The starting design was a nanobody set against a domain of the transcription-repair-coupling factor from Gammaproteobacteria, which it met mainly through its CDR2 and CDR3 loops.

Target sequence: MYKRIASVADNEELDELKVELIDRFGLLPDAAKHLLAVSQMKLRGRALKVKKVEAHDKGGYIEFYPDADINPAFLVNLLQAQPTKFAMEGPTKFKFMEALTDRRQRLSYLNNMLDEFEANRLPNS

Starting nanobody sequence: QVQLVESGGGLVQAGGSLRLSCAASGATSSLLSMTWFRQAPGKEREFVAAVYLPVGLTTYLPSVKGRFTISRDNAKNTVYLQMSSLKPEDTAVYYCGGHAGSRGLFFAYADYWGQGTQVTVSS

Backbone model:
Amino acid sequence: MYKRIASVADNEELDELKVELIDRFGLLPDAAKHLLAVSQMKLRGRALKVKKVEAHDKGGYIEFYPDADINPAFLVNLLQAQPTKFAMEGPTKFKFMEALTDRRQRLSYLNNMLDEFEANRLPNS
Amino acid sequence: QVQLVESGGGLVQAGGSLRLSCAASGATSSLLSMTWFRQAPGKEREFVAAVYLPVGLTTYLPSVKGRFTISRDNAKNTVYLQMSSLKPEDTAVYYCGGHAGSRGLFFAYADYWGQGTQVTVSS
């Protein structure tokens, strides 16, 4: 079960797996729910051309592929408005500095950041 | 079209300094960023430093941060790369790139390229 959740390749496979697991087990264990949420976040990231995400207790980064279509004005405004919270490292790493002391907080923070990036995609991506 | 011309390369001893220039001409108002890349023999082209032109935001390759400084002179449409504390591993052809397109990350993508300038750092 958990290995299949972690190995999901696309949104269709994830949706099918969620239906199958609910049909077979009814209520999902908390660990399975968490892994499904992590898998969904990873799939959202791939749609945004995110290559890698790391988060730890003091922050982390989102690394993009070079062809990610995020509005440059949005990124620059974010970096300039909150220079103690955000920075660029090299051409593709978007760093964030935030106290993220537990796993649930890290996941919530990352999903909120993905919401912002999704809302600020270039229209011809 | 935008033309980019690099200059300022040369031979320098380890620990020394050089300043590279990239002069842009043509439709330069379309540029969002100017970026320095480098390529050593047998290696892939590597990002070095970039500036987002509307506001002057900069970013660097971690291994050069603190040693290299990118700057610009908007009046001359010129971007500079001040290199200090040079190491033999900095030896490469340095290319200037310009990004004006509507796609890709503005620091990591270049629509226009210069001819390159050789930097050689001897030990």

Residues are numbered sequentially along each chain, without an antibody numbering scheme. All structures and binding outcomes here were predicted by computer, and none was measured.

From CDR3, Leu105 lay against the target's Phe64, Ala68 and Thr92, with backbone hydrogen bonds to Pro66 and Ala68. Its neighbour Phe106 covered Pro72, Leu75 and Val76 on a target helix. From CDR2, Tyr52, Val55 and Leu57 lined that helix between Val76 and Gln80, while the nanobody's Thr59 and Tyr60 hydrogen-bonded to the backbone of the target's Gly90.

With L105F, in CDR3, the nanobody was expected to be a stronger binder. The phenylalanine kept leucine's backbone hydrogen bonds and its contacts with the target's Phe64 and Thr92. It gave up side-chain contact with Ala68 but gained Pro66, Leu75, Met88 and Pro91, suggesting that the broad ring filled this largely nonpolar hollow more completely. This became the working design.

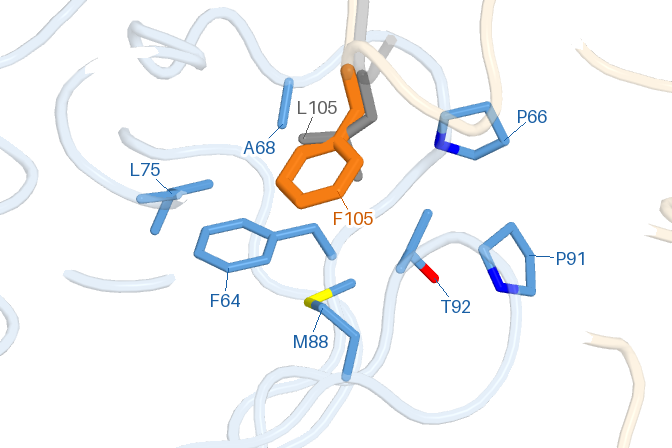
L105F beside the target's Phe64, Pro66, Leu75 and Met88, with the old side chain gray, the new one orange and target residues blue. These views use one predicted model apiece and draw its polar contacts as dashes; the text goes by what most predictions agree on, which may be fewer bonds.

Y52I, in CDR2, gave a design expected to be a weaker binder. Tyrosine had spanned the target's Pro72 and Val76, whereas isoleucine reached only Val76, and the nanobody's Leu57 lost its own contact there. A short, branched side chain probably covered the helix less well than a ring. Tyr52 stayed.

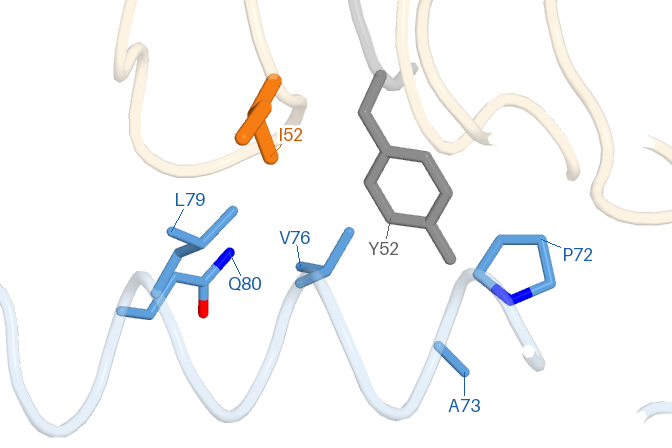
Y52I beside the target's Pro72 and Val76.

A much weaker binder was predicted for A108R. The small CDR3 alanine had rested against the target's Pro66, and with arginine the nanobody could not be placed reliably. There may have been too little room for a long, charged side chain, and the mutation was dropped.

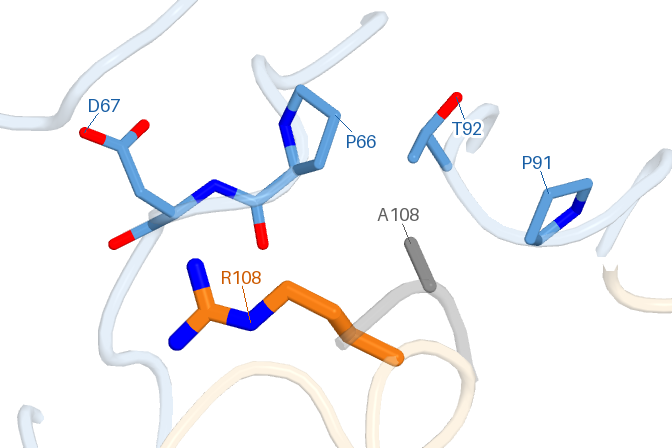
A108R near the target's Pro66, Asp67 and Pro91.

The next design combined G101L, R103P and F106L in CDR3 and was expected to be a weaker binder. Gly101 and Arg103 had only grazed the target, and their replacements made no consistent contact. Leu106 still met the target's Pro72 and Val76 but missed Leu75, while the nanobody's Gly104 lost its backbone hydrogen bond to Asp69. No single mutation could be blamed, and none was kept.

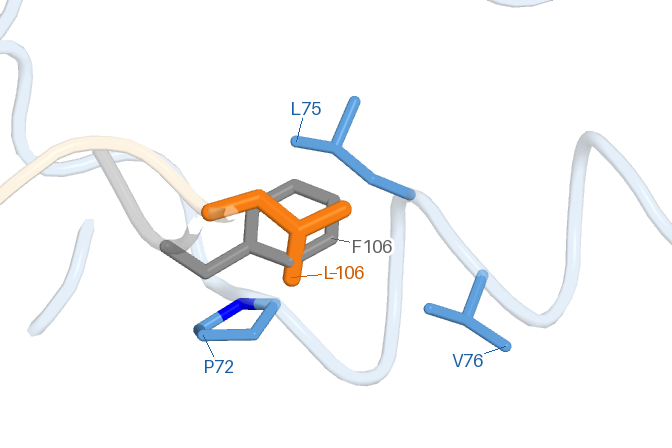
F106L beside the target's Pro72, Leu75 and Val76.

T59M, in CDR2, was expected to make the nanobody a stronger binder. Threonine's hydrogen bond to the target's Gly90 gave way to methionine contacts with Met88 and Gly90. The nanobody's Phe106 also reached Leu79 and Met88, although Val55 and Leu57 slipped off Gln80 and Leu79, respectively. Better nonpolar packing around Met88 plausibly outweighed these losses. The working design now carried L105F and T59M.

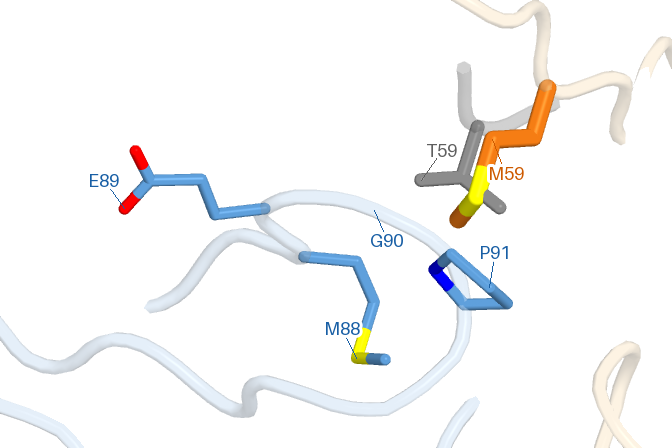
T59M beside the target's Met88, Glu89, Gly90 and Pro91.

Adding L57Y, also in CDR2, produced what was expected to be a weaker binder. Leucine had touched only the target's Val76, while tyrosine extended to Leu79 and Gln80 as well. The broader contact did not explain the decline, and the working design kept Leu57.

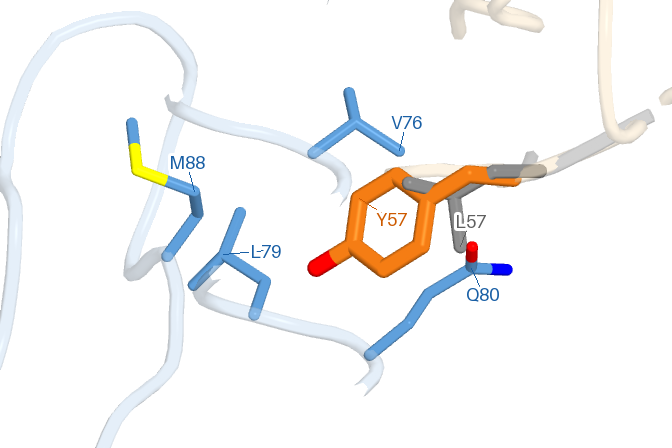
L57Y beside the target's Val76, Leu79, Gln80 and Met88.

F105H was expected to be a far weaker binder. Phe105 had been nestled among the target's Phe64, Pro66, Ile70, Leu75 and Met88, and histidine left no dependable model of the complex. Its smaller, polar ring was probably a poor match for those greasy surroundings, so phenylalanine remained.

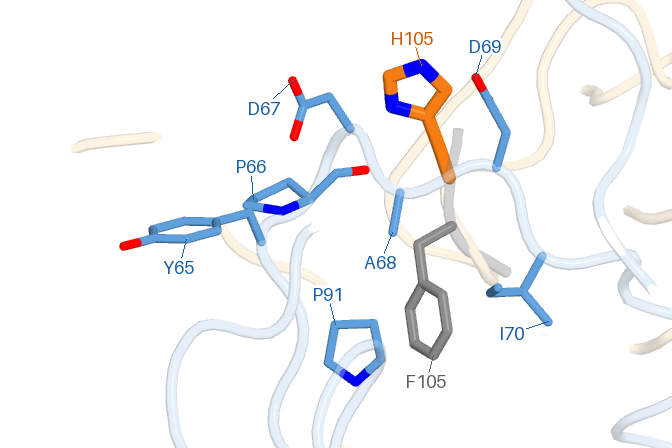
F105H near the target's loop from Tyr65 to Ile70, and Pro91.

With Y52F, the nanobody was expected to bind about as well as before. Phenylalanine preserved the contacts with the target's Pro72 and Val76 and added Ala73. Taken with the isoleucine result, this suggested that the ring mattered and the hydroxyl contributed little. The working design retained tyrosine.

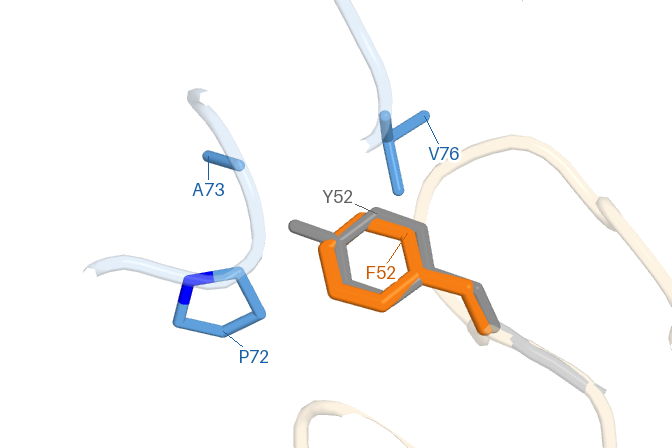
Y52F beside the target's Pro72, Ala73 and Val76.

Restoring the original leucine through F105L gave an expected binder far weaker than the working design. The backbone hydrogen bonds survived, but the side chain no longer reached the target's Pro66, Leu75 or Met88, and neighbouring Phe106 lost Leu79 and Met88. Being nonpolar was apparently not enough without the ring's size, and the reversal was discarded.

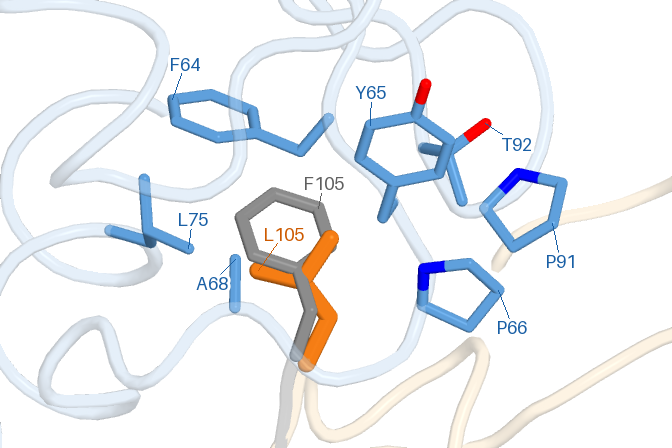
F105L beside the target's Phe64, Pro66, Leu75 and Thr92.

For Y109T, in CDR3, the expectation was a much weaker binder. Threonine actually made firmer contact with the target's Pro66, which tyrosine had only brushed. However, the nanobody's Phe106 lost Leu75 and Leu79, and Phe105 lost Ala68. The tyrosine, which was kept, may have supported the shape of the loop.

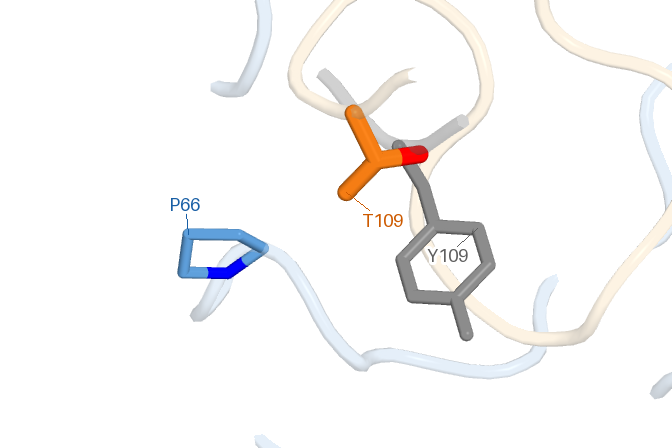
Y109T beside the target's Pro66.

Together, L32F in CDR1 and F106K and F107L in CDR3 were expected to make a far weaker binder. No trustworthy arrangement of the complex emerged. Leu32 and Phe107 had made only slight contact, whereas Phe106 had covered the target's Pro72, Leu75, Val76, Leu79 and Met88. A charge on that nonpolar patch was a plausible cause, though it was not tested alone. All three mutations were set aside.

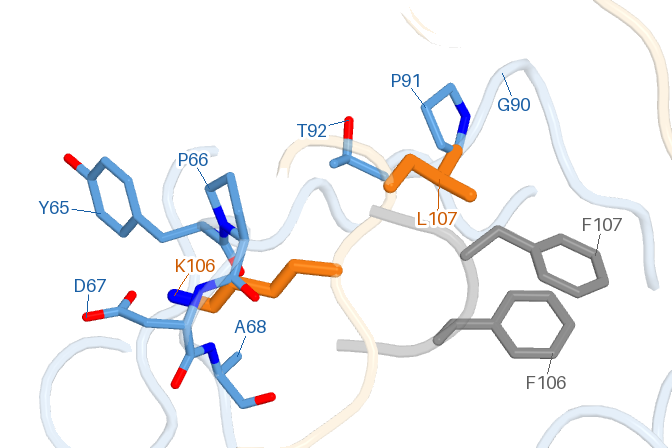
F106K and F107L, laid onto the earlier design's pose, near the target's Pro66, Gly90, Pro91 and Thr92.

Y109S was also expected to be a much weaker binder and was not kept. Serine, like tyrosine, only skimmed the target's Pro66, but the nanobody's Phe106 lost Leu79 and Met88. That both small polar replacements disturbed the same residue strengthened the inference that Tyr109 helped to position CDR3.

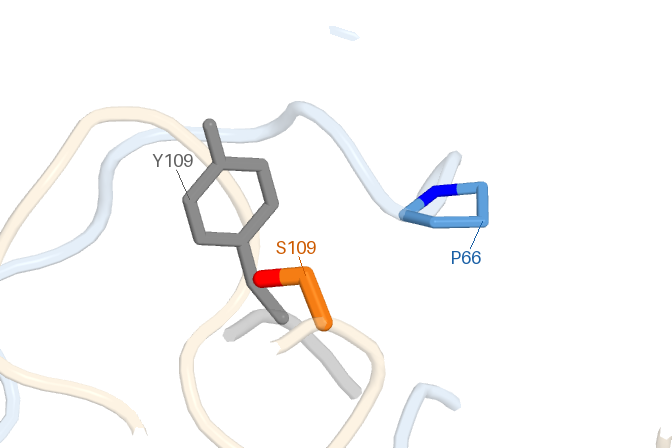
Y109S near the target's Pro66.

The design carrying G101R was predicted to be a far weaker binder. Glycine had lain just within reach of the target's Leu122, and arginine found no lasting partner. Elsewhere, the nanobody's Met59 lost Gly90 and Phe106 lost Leu79 and Met88. Glycine tolerates backbone angles that other residues resist, which the loop may have needed. Gly101 stayed.

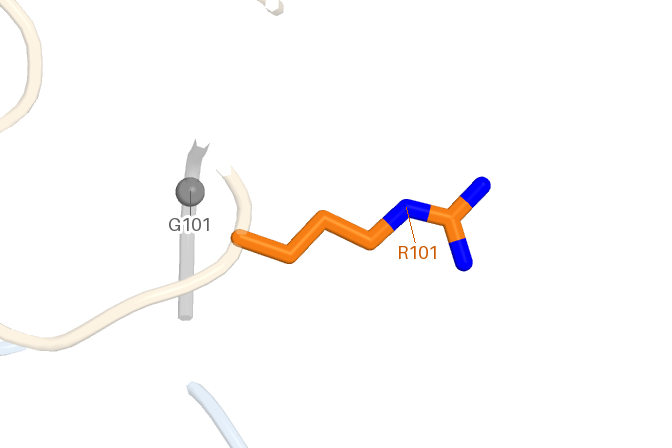
G101R, with no target residue close enough to be drawn.

On its own, R103P was expected to yield a much weaker binder. Arginine had made glancing contact with the target's Asp69 and Leu122, and the proline design could not be positioned with confidence. Proline removes the charge and restricts the backbone, and either could have mattered. Yet the earlier combination containing it, made before T59M, had declined less, so its effect seemed to depend on context. It was not adopted.

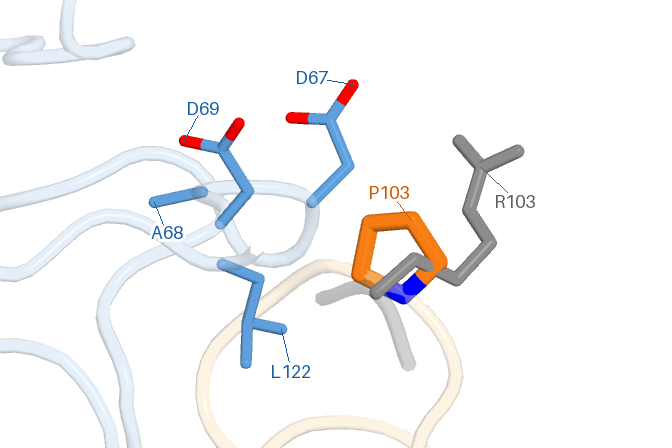
R103P near the target's Asp67, Ala68, Asp69 and Leu122.

R103K gave another design expected to be a far weaker binder. Lysine stayed loosely beside the target's Asp69 but lost Leu122, and the nanobody's Phe106 again came away from Leu79 and Met88. Positive charge alone evidently did not suffice, although such light contacts hardly explained so large a fall. Arginine was retained.

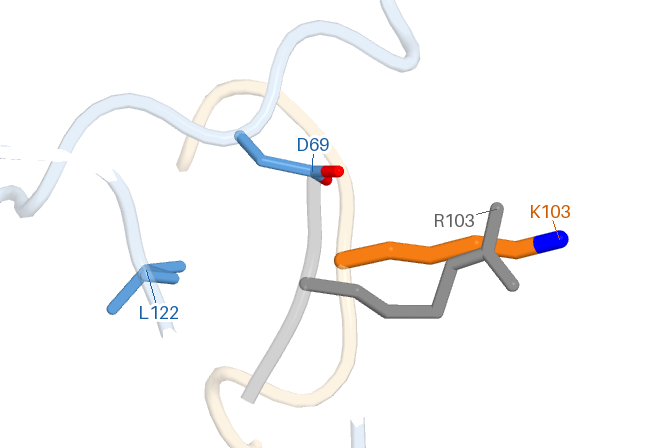
R103K near the target's Asp69 and Leu122.

F105Y was expected to leave the nanobody a much weaker binder, and no convincing complex was obtained. Tyrosine differs from phenylalanine only by a hydroxyl, which probably lacked either room or a polar partner among the target's Phe64, Leu75 and Met88. Phe105 remained in the working design.

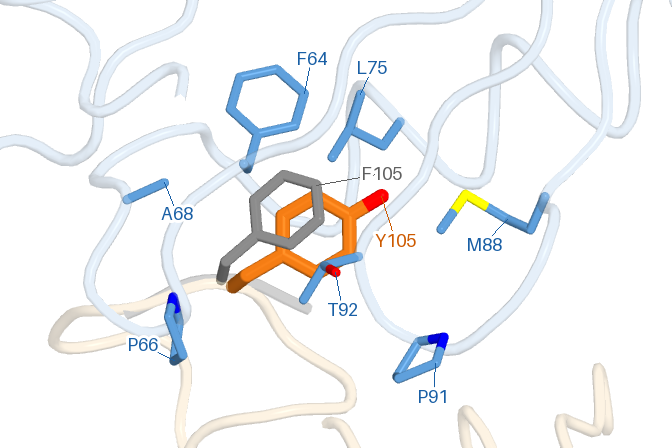
F105Y beside the target's Phe64, Pro66, Leu75 and Met88.

The combination of L57Y, M59T and F106M was expected to be a stronger binder. Tyr57 lay against the target's Val76, Leu79 and Met88 and hydrogen-bonded to the Met88 backbone. Thr59 and the nanobody's Tyr60 recovered their hydrogen bonds to Gly90. Met106 held Pro72, Leu75 and Val76 while giving up Leu79 and Met88.

Since L57Y alone had been unfavourable, the slimmer side chains at 59 and 106 may have made room for the tyrosine beside Met88. No single mutation could be credited, and all three entered the working design.

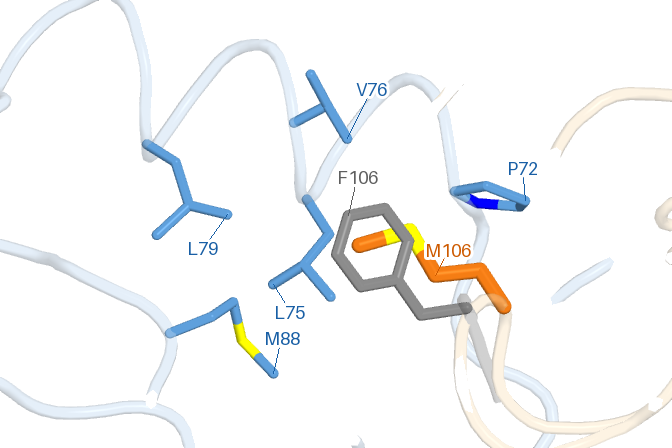
F106M beside the target's Pro72, Leu75, Val76, Leu79 and Met88.

A design with Y57V in CDR2 and S102F and A108P in CDR3 was expected to be a far weaker binder, and its placement was too uncertain to interpret. Valine could not supply tyrosine's hydrogen bond to the target's Met88. Phenylalanine added bulk where serine had grazed Leu122, and proline constrained the backbone where alanine had met Pro66. Any of these could have contributed, and none was carried forward.

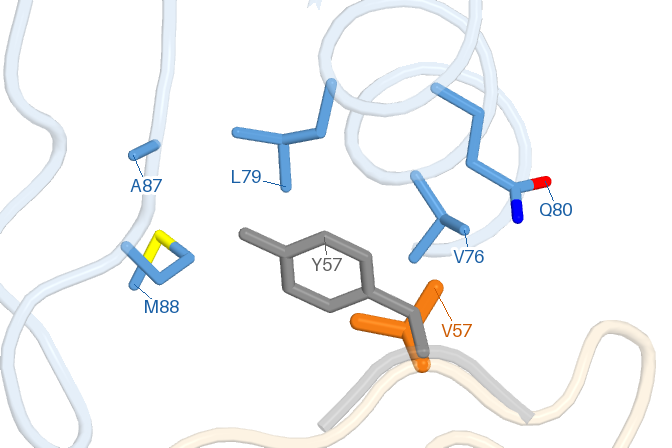
Y57V, laid onto the earlier design's pose, near the target's Val76, Leu79, Gln80 and Met88.

The best design overall differed from the start by L57Y, L105F and F106M, with position 59 back at threonine. It was expected to be a much stronger binder than the starting nanobody, though its predicted interface was only moderately confident.

Final nanobody sequence: QVQLVESGGGLVQAGGSLRLSCAASGATSSLLSMTWFRQAPGKEREFVAAVYLPVGYTTYLPSVKGRFTISRDNAKNTVYLQMSSLKPEDTAVYYCGGHAGSRGFMFAYADYWGQGTQVTVSS

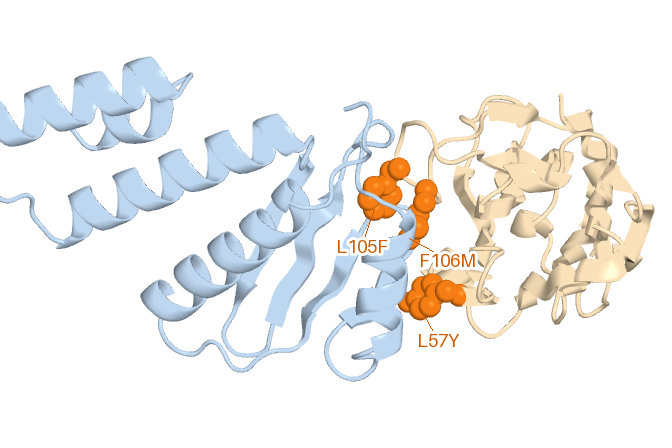
The whole final complex, with the target pale blue, the nanobody pale orange and the side chains that differ from the start as orange spheres.

For this target, the predictions favoured a phenylalanine at nanobody position 105, filling the hollow lined by the target's Phe64, Pro66, Ile70, Leu75 and Met88, with its backbone bonded to Pro66 and Ala68. Leucine, histidine and tyrosine all fared much worse there. The target helix bearing Pro72 and Val76 was best covered by an aromatic ring at 52 and a large nonpolar side chain at 106. Positions 57, 59 and 106 were best chosen together: tyrosine, threonine and methionine joined nonpolar packing to hydrogen bonds with the target backbone at Met88 and Gly90.

The predictions also favoured keeping alanine at 108 rather than arginine, and leaving the nanobody's Gly101, Arg103 and Tyr109 alone despite their slight contact with the target. The changes to avoid were polar groups in the nonpolar hollow, loss of the ring at 52, and substitutions likely to disturb the shape of CDR3.